The target is a DNA-binding transcriptional regulator with an XRE-family HTH domain, from Clostridiaceae; the sequence may cover just one domain.

Target sequence: MTIVAKNENLRAARLRSGMSIRMLSKTAGLSTATVSKIENKKSMPNPSTAKKICEALNSDFDNLFEITESGKGV

Starting nanobody (VHH), numbered sequentially along the chain: QVQLVQSGGGLVQAGGSLRLSCAASVRGFSIILMGWYRQAPGKQRELVADIFSDGTKNYADSGKGRFTISRDNAKNTVYLQMNRLKPEDTAVYYCHAVLVGPTLKQAWGQGTQVTVSS

In silico complex, binder last:
Amino acid sequence: MTIVAKNENLRAARLRSGMSIRMLSKTAGLSTATVSKIENKKSMPNPSTAKKICEALNSDFDNLFEITESGKGV
Amino acid sequence: QVQLVQSGGGLVQAGGSLRLSCAASVRGFSIILMGWYRQAPGKQRELVADIFSDGTKNYADSGKGRFTISRDNAKNTVYLQMNRLKPEDTAVYYCHAVLVGPTLKQAWGQGTQVTVSS
Repeated sequence: MTIVAKNENLRAARLRSGMSIRMLSKTAGLSTATVSKIENKKSMPNPSTAKKICEALNSDFDNLFEITESGKGV
Repeated sequence: QVQLVQSGGGLVQAGGSLRLSCAASVRGFSIILMGWYRQAPGKQRELVADIFSDGTKNYADSGKGRFTISRDNAKNTVYLQMNRLKPEDTAVYYCHAVLVGPTLKQAWGQGTQVTVSS
């Protein structure tokens, strides 16, 4: 099973929270590269990373992410 | 090119219900997120609830269990059903949207007063 970001939802949640990618990274305790890659579907977060992003954006998991069985990012 | 038109609101007794509506008029943008914020006198504007275009919802603790957000994507309209209203819910309620098109942008409605008397 693989966690995949809903990239437009993630961007929208970040914008409504008034956060740049840099600010989200600081708040979530993640590197800027990590956050950028996840938002652009270039990396798949582990559960801990996804949780940190959800907490930073005050959003539920199903707002920002979904689980796929095959591990394909498409 | 983006207008958010709010309706509903007003004065209600504690324990009562109100339904807020907000219709978006947009051209060249998709509405990814719609929601409601509120601001009471002397307080900061706070999120009440929002709903993504895929139907997933997010509620602030203050209204959880009492408020229900819903969305009609065909009409670009968001609704907030507020039940078991309390005097603490008294505020100006603002419709909010995040839009994606040539750019990513936000839009706000003009606000509507909700007053809950005891």

All structures and binding effects described here are computed predictions, and none has been measured.

## Variant 1: F52L and V100N

Predicted affinity after F52L and V100N is greatly reduced, so the starting design remains the current lead. Binder Phe52, in CDR2, packs against target Asn9 and Asn63, while Val100, in CDR3, only grazes target Glu8. The variant has no reliable pose from which to read new contacts. Losing the broad aromatic face at 52 seems the likelier cause, although the pair cannot be separated.

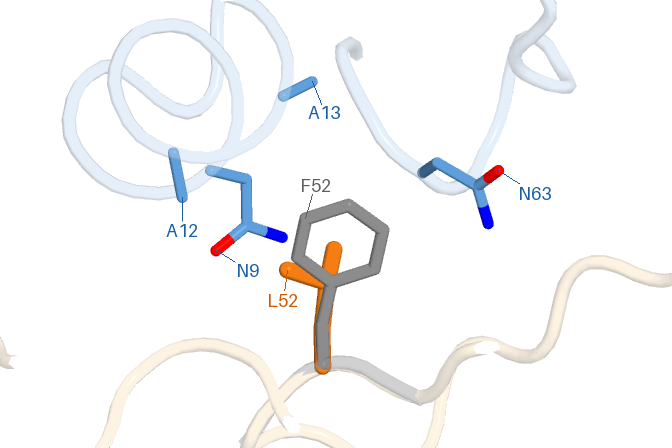
F52L overlaid on the earlier pose near target Asn9 and Asn63, with the old side chain gray, the new one orange and target residues blue. Dashes in these pictures mark polar contacts in a single prediction; some don't hold up in repeat predictions, and the text doesn't count them.

## Variant 2: L33G and F52W

With L33G and F52W, the design is predicted to be a much worse binder, and both are dropped. Binder Leu33, in CDR1, rests on target Ala12 and Arg16, and glycine has no side chain to fill that space. Tryptophan keeps position 52 aromatic but may be too bulky beside target Asn9 and Asn63. Either could explain why no dependable complex emerges.

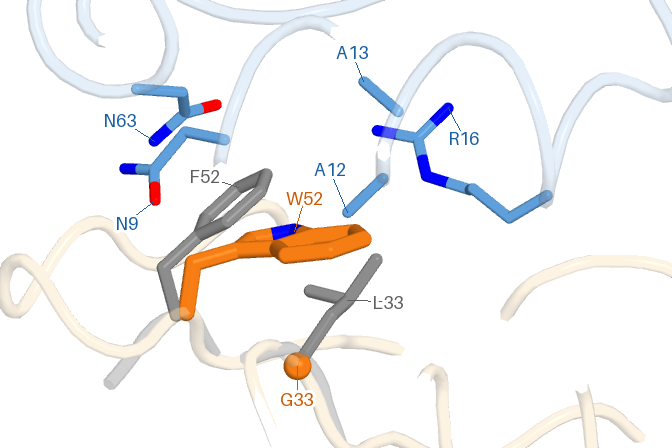
F52W and L33G overlaid on the earlier pose, near target Asn9, Ala12, Arg16 and Asn63.

## Variant 3: H96G and V98I

Modelling H96G and V98I suggests better binding, and this variant becomes the current lead. Both lie in CDR3. Binder His96 only brushes target Arg16, and Gly96 makes no lasting contact. Val98 packs on target Ala12, whereas the longer Ile98 also reaches Leu15 and Arg16, although binder Gln106 loses its contact with Leu15. Fuller nonpolar coverage of this helix plausibly helps, but removing the histidine may contribute too.

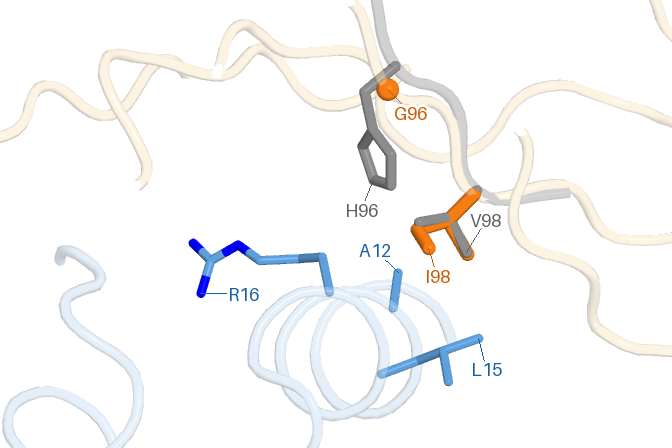
V98I and H96G beside target Ala12, Leu15 and Arg16.

## Variant 4: I32M and F52D

Under I32M and F52D, predicted affinity falls sharply, and the lead is unchanged. Binder Ile32, in CDR1, packs on target Glu8 and Ala12; methionine is similarly nonpolar but more flexible. Asp52 puts a small, charged group where a ring lay against target Asn9 and Asn63. That is the more drastic change, but without a trustworthy pose its role remains an inference.

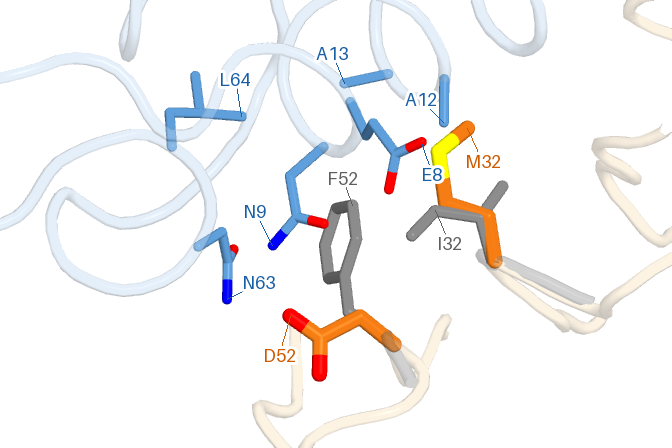
F52D and I32M overlaid on the earlier pose, near target Glu8, Asn9, Ala12 and Asn63.

## Variant 5: D50G and N58D

Computed affinity after D50G and N58D is far lower, and neither is kept. In the lead's CDR2, Asp50 forms a salt bridge with target Arg16, and binder Asn58 hydrogen-bonds to the backbone of the target's own Asn58. Glycine cannot make the bridge, while aspartate at 58 brings negative charge near target Asp60. Both are plausible reasons why the variant finds no clear placement.

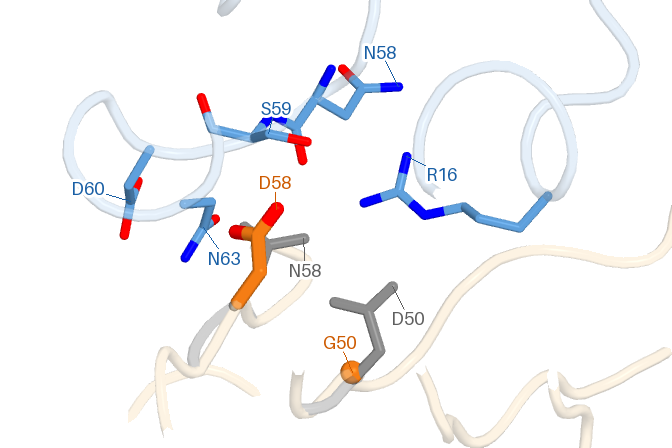
N58D and D50G overlaid on the earlier pose, near target Arg16, Asn58 and Asp60.

## Variant 6: F52Y and D54S

F52Y with D54S is expected to make a much poorer binder, so the lead stands. Binder Asp54, in CDR2, has a salt bridge to target Lys6 and a hydrogen bond to Asn9; serine is shorter and uncharged. Tyrosine adds a hydroxyl to the ring that packs on target Asn9 and Asn63. The resulting pose is unreliable, and the lost charge could account for this even if tyrosine were tolerated.

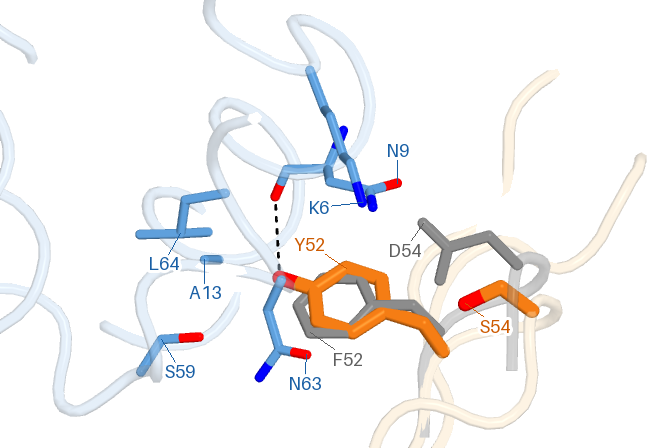
F52Y and D54S near target Lys6, Asn9 and Asn63.

## Variant 7: N58H and L104F

The prediction for N58H and L104F points to better binding, and both join H96G and V98I in the current lead. Binder His58 retains the hydrogen bond to the backbone of target Asn58, packs on that residue and Ser59, and hydrogen-bonds to Asp60. In CDR3, Leu104 contacts only target Leu15, while Phe104 spreads across Glu8, Arg11 and Leu15. A polar ring appears to suit the target loop, and a nonpolar ring can lie on the aliphatic stems of the helix's charged residues.

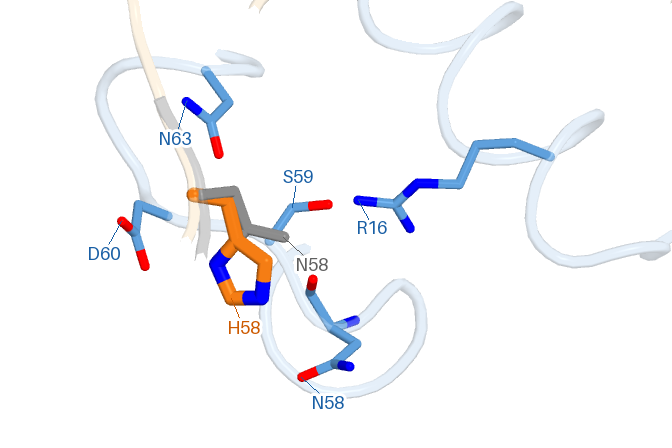
N58H near target Asn58, Ser59 and Asp60.

## Variant 8: H58R and F104D

Under H58R and F104D, modelled affinity drops steeply, and the lead is retained. Binder Arg58 trades the histidine's contacts for a hydrogen bond to target Ser59 and packing on Asn63. Asp104 forms a salt bridge with target Arg11 and still touches Leu15, but leaves Glu8.

Elsewhere, binder Ile32 gains packing on target Arg11, and binder Tyr37 packs on and hydrogen-bonds to Arg16. However, CDR2 loses the contacts of Phe52 with target Asn63, Asp54 with Lys6, and Thr56 with Asp62. The binder seems to shift, with the new interactions failing to repay those lost.

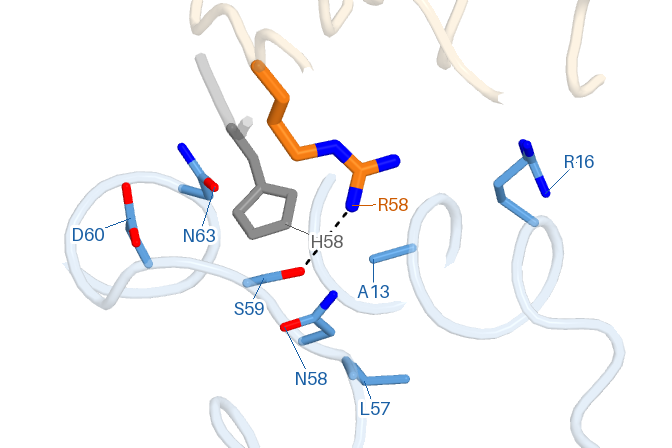
H58R near target Asn58, Ser59, Asp60 and Asn63.

## Variant 9: G28D and K57A

Predicted affinity after G28D and K57A is reduced, and both are discarded. Binder position 28, in CDR1, has no steady target contact as glycine or aspartate. In CDR2, Lys57 hydrogen-bonds to target Asn63 through its backbone, and Ala57 does the same. The contacts do not explain this result.

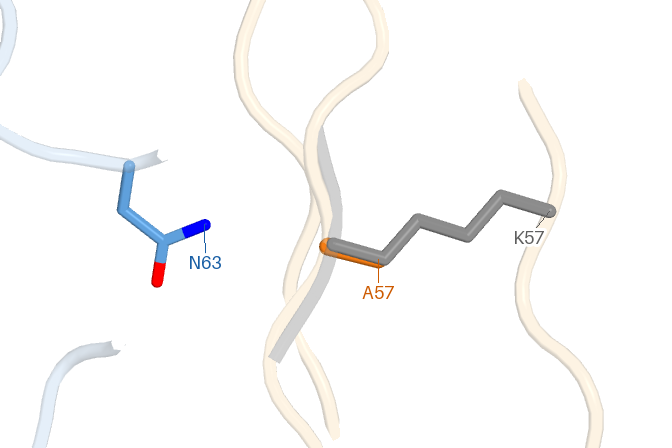
K57A beside target Asn63.

## Variant 10: H58N and V100F

H58N with V100F probably gives a worse binder, according to the prediction, and the lead stays. Returning binder position 58 to asparagine keeps the bond to the target Asn58 backbone but gives up the loop packing and the bond to Asp60. Phe100, like valine, hardly meets target Glu8, while binder Phe52 picks up Ala13. The decline fits a useful role for His58, though V100F could share responsibility.

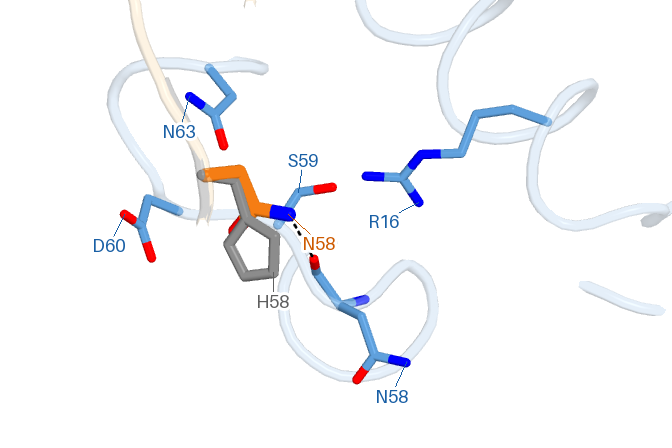
H58N near target Asn58, Ser59 and Asp60.

## Variant 11: D54N and F104L

Modelling D54N and F104L suggests much poorer binding, and neither is adopted. Asparagine preserves the shape of binder Asp54 but lacks the charge that pairs with target Lys6. Leucine removes the ring covering target Glu8, Arg11 and Leu15. No convincing pose remains. Because earlier leads dock with Leu104, suspicion falls mainly on position 54.

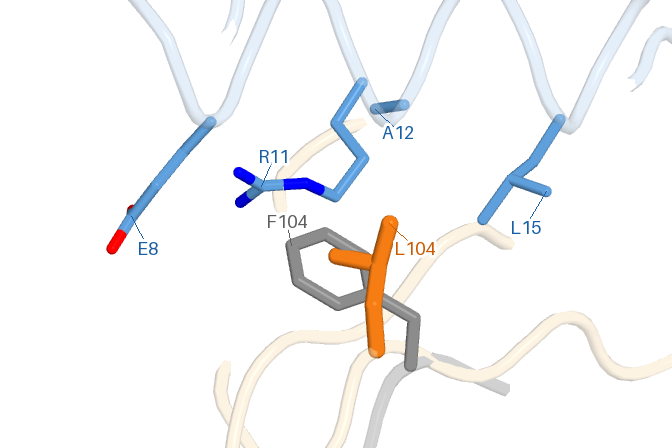
F104L beside target Glu8, Arg11, Ala12 and Leu15.

## Variant 12: L33I and D50L

Under L33I and D50L, expected affinity moves far downward, leaving the lead in place. Isoleucine changes the branching of binder residue 33, which lies on target Ala12 and Arg16. Leu50 offers that same arginine a hydrocarbon in place of its salt-bridge partner. The complex is not confidently placed, and an unpaired Arg16 is a reasonable explanation, as in variant 5.

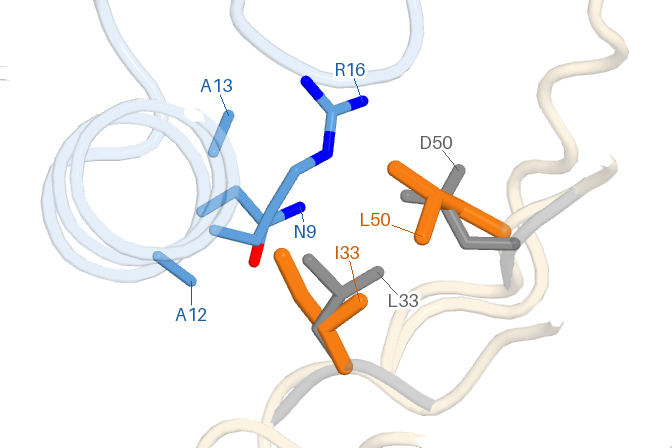
L33I and D50L overlaid on the earlier pose, near target Ala12 and Arg16.

## Variant 13: D54V and F104L

Computed affinity after D54V and F104L is greatly reduced, so the lead carries on. Binder Val54 can neither pair with target Lys6 nor hydrogen-bond to Asn9 through its side chain, and Leu104 again offers the helix less surface. Serine, asparagine and valine at 54 all accompany an unresolved pose, which suggests that the charge matters, although each comes with another mutation.

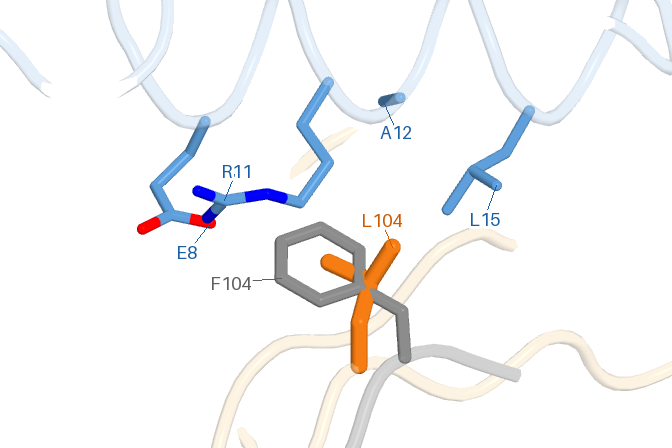
F104L near target Glu8, Arg11, Ala12 and Leu15.

## Variant 14: D50Y and F104W

D50Y with F104W is predicted to bind far less well and is set aside. Binder Tyr50 replaces the acid facing target Arg16 with a bulky neutral ring. Trp104 enlarges the ring lying on target Glu8, Arg11 and Leu15. With no credible pose and the Arg16 bridge removed, this variant says little about tryptophan itself.

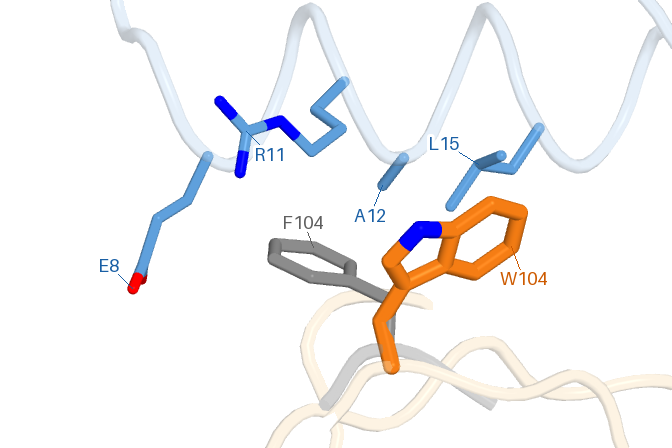
F104W overlaid on the earlier pose, beside target Glu8, Arg11, Ala12 and Leu15.

## Variant 15: D50G and F104Q

The calculation for D50G and F104Q indicates much poorer binding, and the lead holds. Binder Gly50 again deprives target Arg16 of its partner, while flexible, polar Gln104 replaces the ring over target Leu15. The variant has no well-defined pose. D50G now gives this result alongside different mutations, strengthening the case that Asp50 anchors the complex.

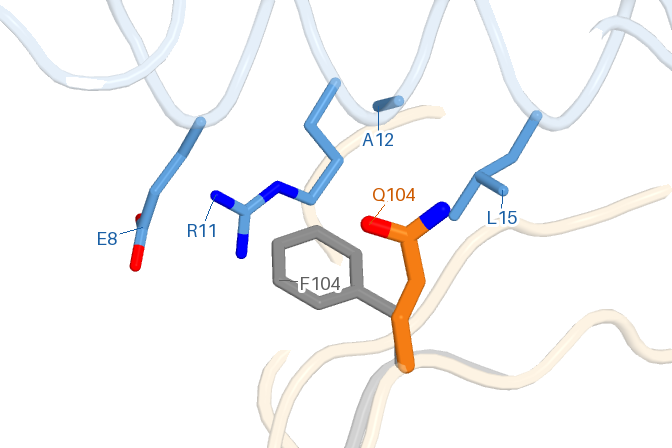
F104Q overlaid on the earlier pose, beside target Glu8, Arg11, Ala12 and Leu15.

## Variant 16: V100K and F104W

Under V100K and F104W, predicted affinity moves upward, and this variant becomes the current lead. Where valine only skims target Glu8, binder Lys100 packs against it and forms a salt bridge. Trp104 keeps the phenylalanine's contacts with target Glu8, Arg11 and Leu15 and adds Ala12. Binder Phe52 also gains target Ala13.

Charge pairing and wider coverage may both help, and their shares are unknown. Tryptophan is accommodated here, which points to D50Y as the main problem in variant 14.

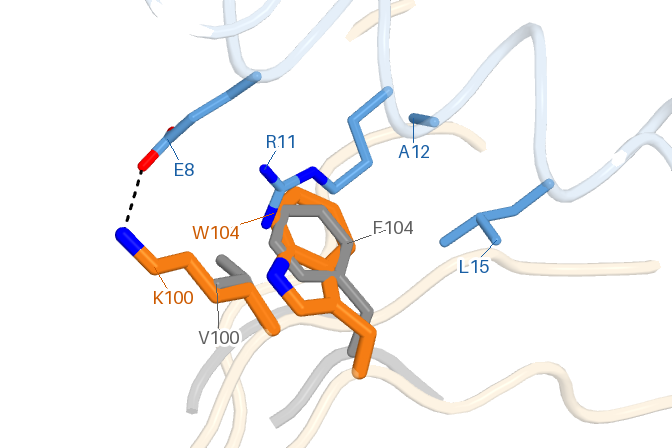
F104W and V100K beside target Glu8, Arg11, Ala12 and Leu15.

## Variant 17: D50N and T56S

Predicted affinity after D50N and T56S is sharply reduced, and the lead is unchanged. Binder Asn50 resembles aspartate in size but cannot form the salt bridge with target Arg16. Thr56, in CDR2, packs on target Asp62 and hydrogen-bonds to Asn63; serine keeps the hydroxyl but loses the methyl. The pose is again uncertain. Lost charge at 50 would fit every other substitution there, though T56S may add to the effect.

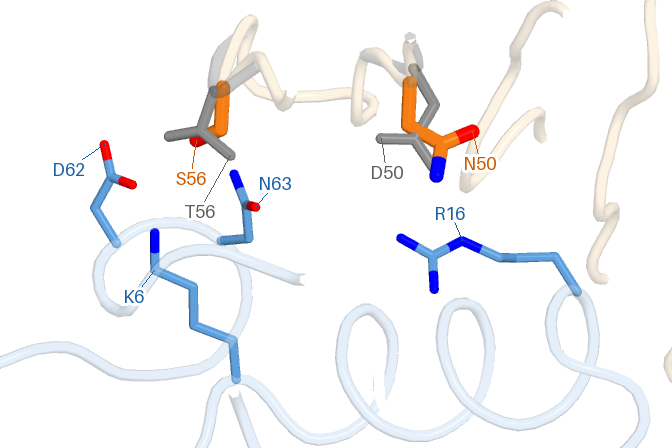
T56S and D50N overlaid on the earlier pose, near target Arg16, Asp62 and Asn63.

## Final design and target preferences

Variant 16 is the best design overall, carrying N58H, H96G, V98I, V100K and L104W relative to the start. It is predicted to bind far better than the starting nanobody, with a confidently modelled interface.

Final sequence: QVQLVQSGGGLVQAGGSLRLSCAASVRGFSIILMGWYRQAPGKQRELVADIFSDGTKHYADSGKGRFTISRDNAKNTVYLQMNRLKPEDTAVYYCGAILKGPTWKQAWGQGTQVTVSS

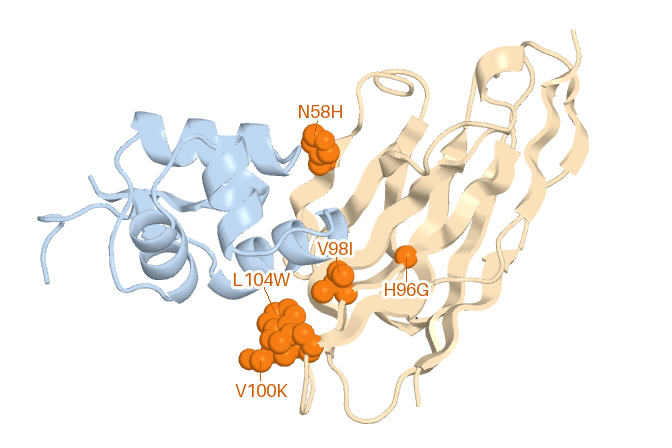
The whole final complex, with the target pale blue, the binder pale orange and side chains that differ from the start as orange spheres.

The predictions favor a CDR2 that keeps its acids, with Asp50 facing target Arg16 and Asp54 facing Lys6 and Asn9. They also favor Phe52 against target Asn9, Ala13 and Asn63, and the polar ring of His58 against the target loop from Asn58 to Asp60. Binder Thr56 and the backbone of Lys57 add hydrogen bonds to target Asn63.

On the target helix from Glu8 to Arg16, the predictions favor broad nonpolar coverage: binder Ile32, Leu33 and Ile98 around Ala12, and a large aromatic at 104 reaching across Arg11 and Leu15. A positive side chain at 100 complements target Glu8.

The changes to avoid, on these predictions, are neutralizing binder position 50 or 54, replacing Phe52, and exchanging the rings at 58 and 104 for charged residues, even when a new salt bridge forms. Every mutation is tested in a pair, so these preferences are firmest where several substitutions agree, as at 50, 52 and 54.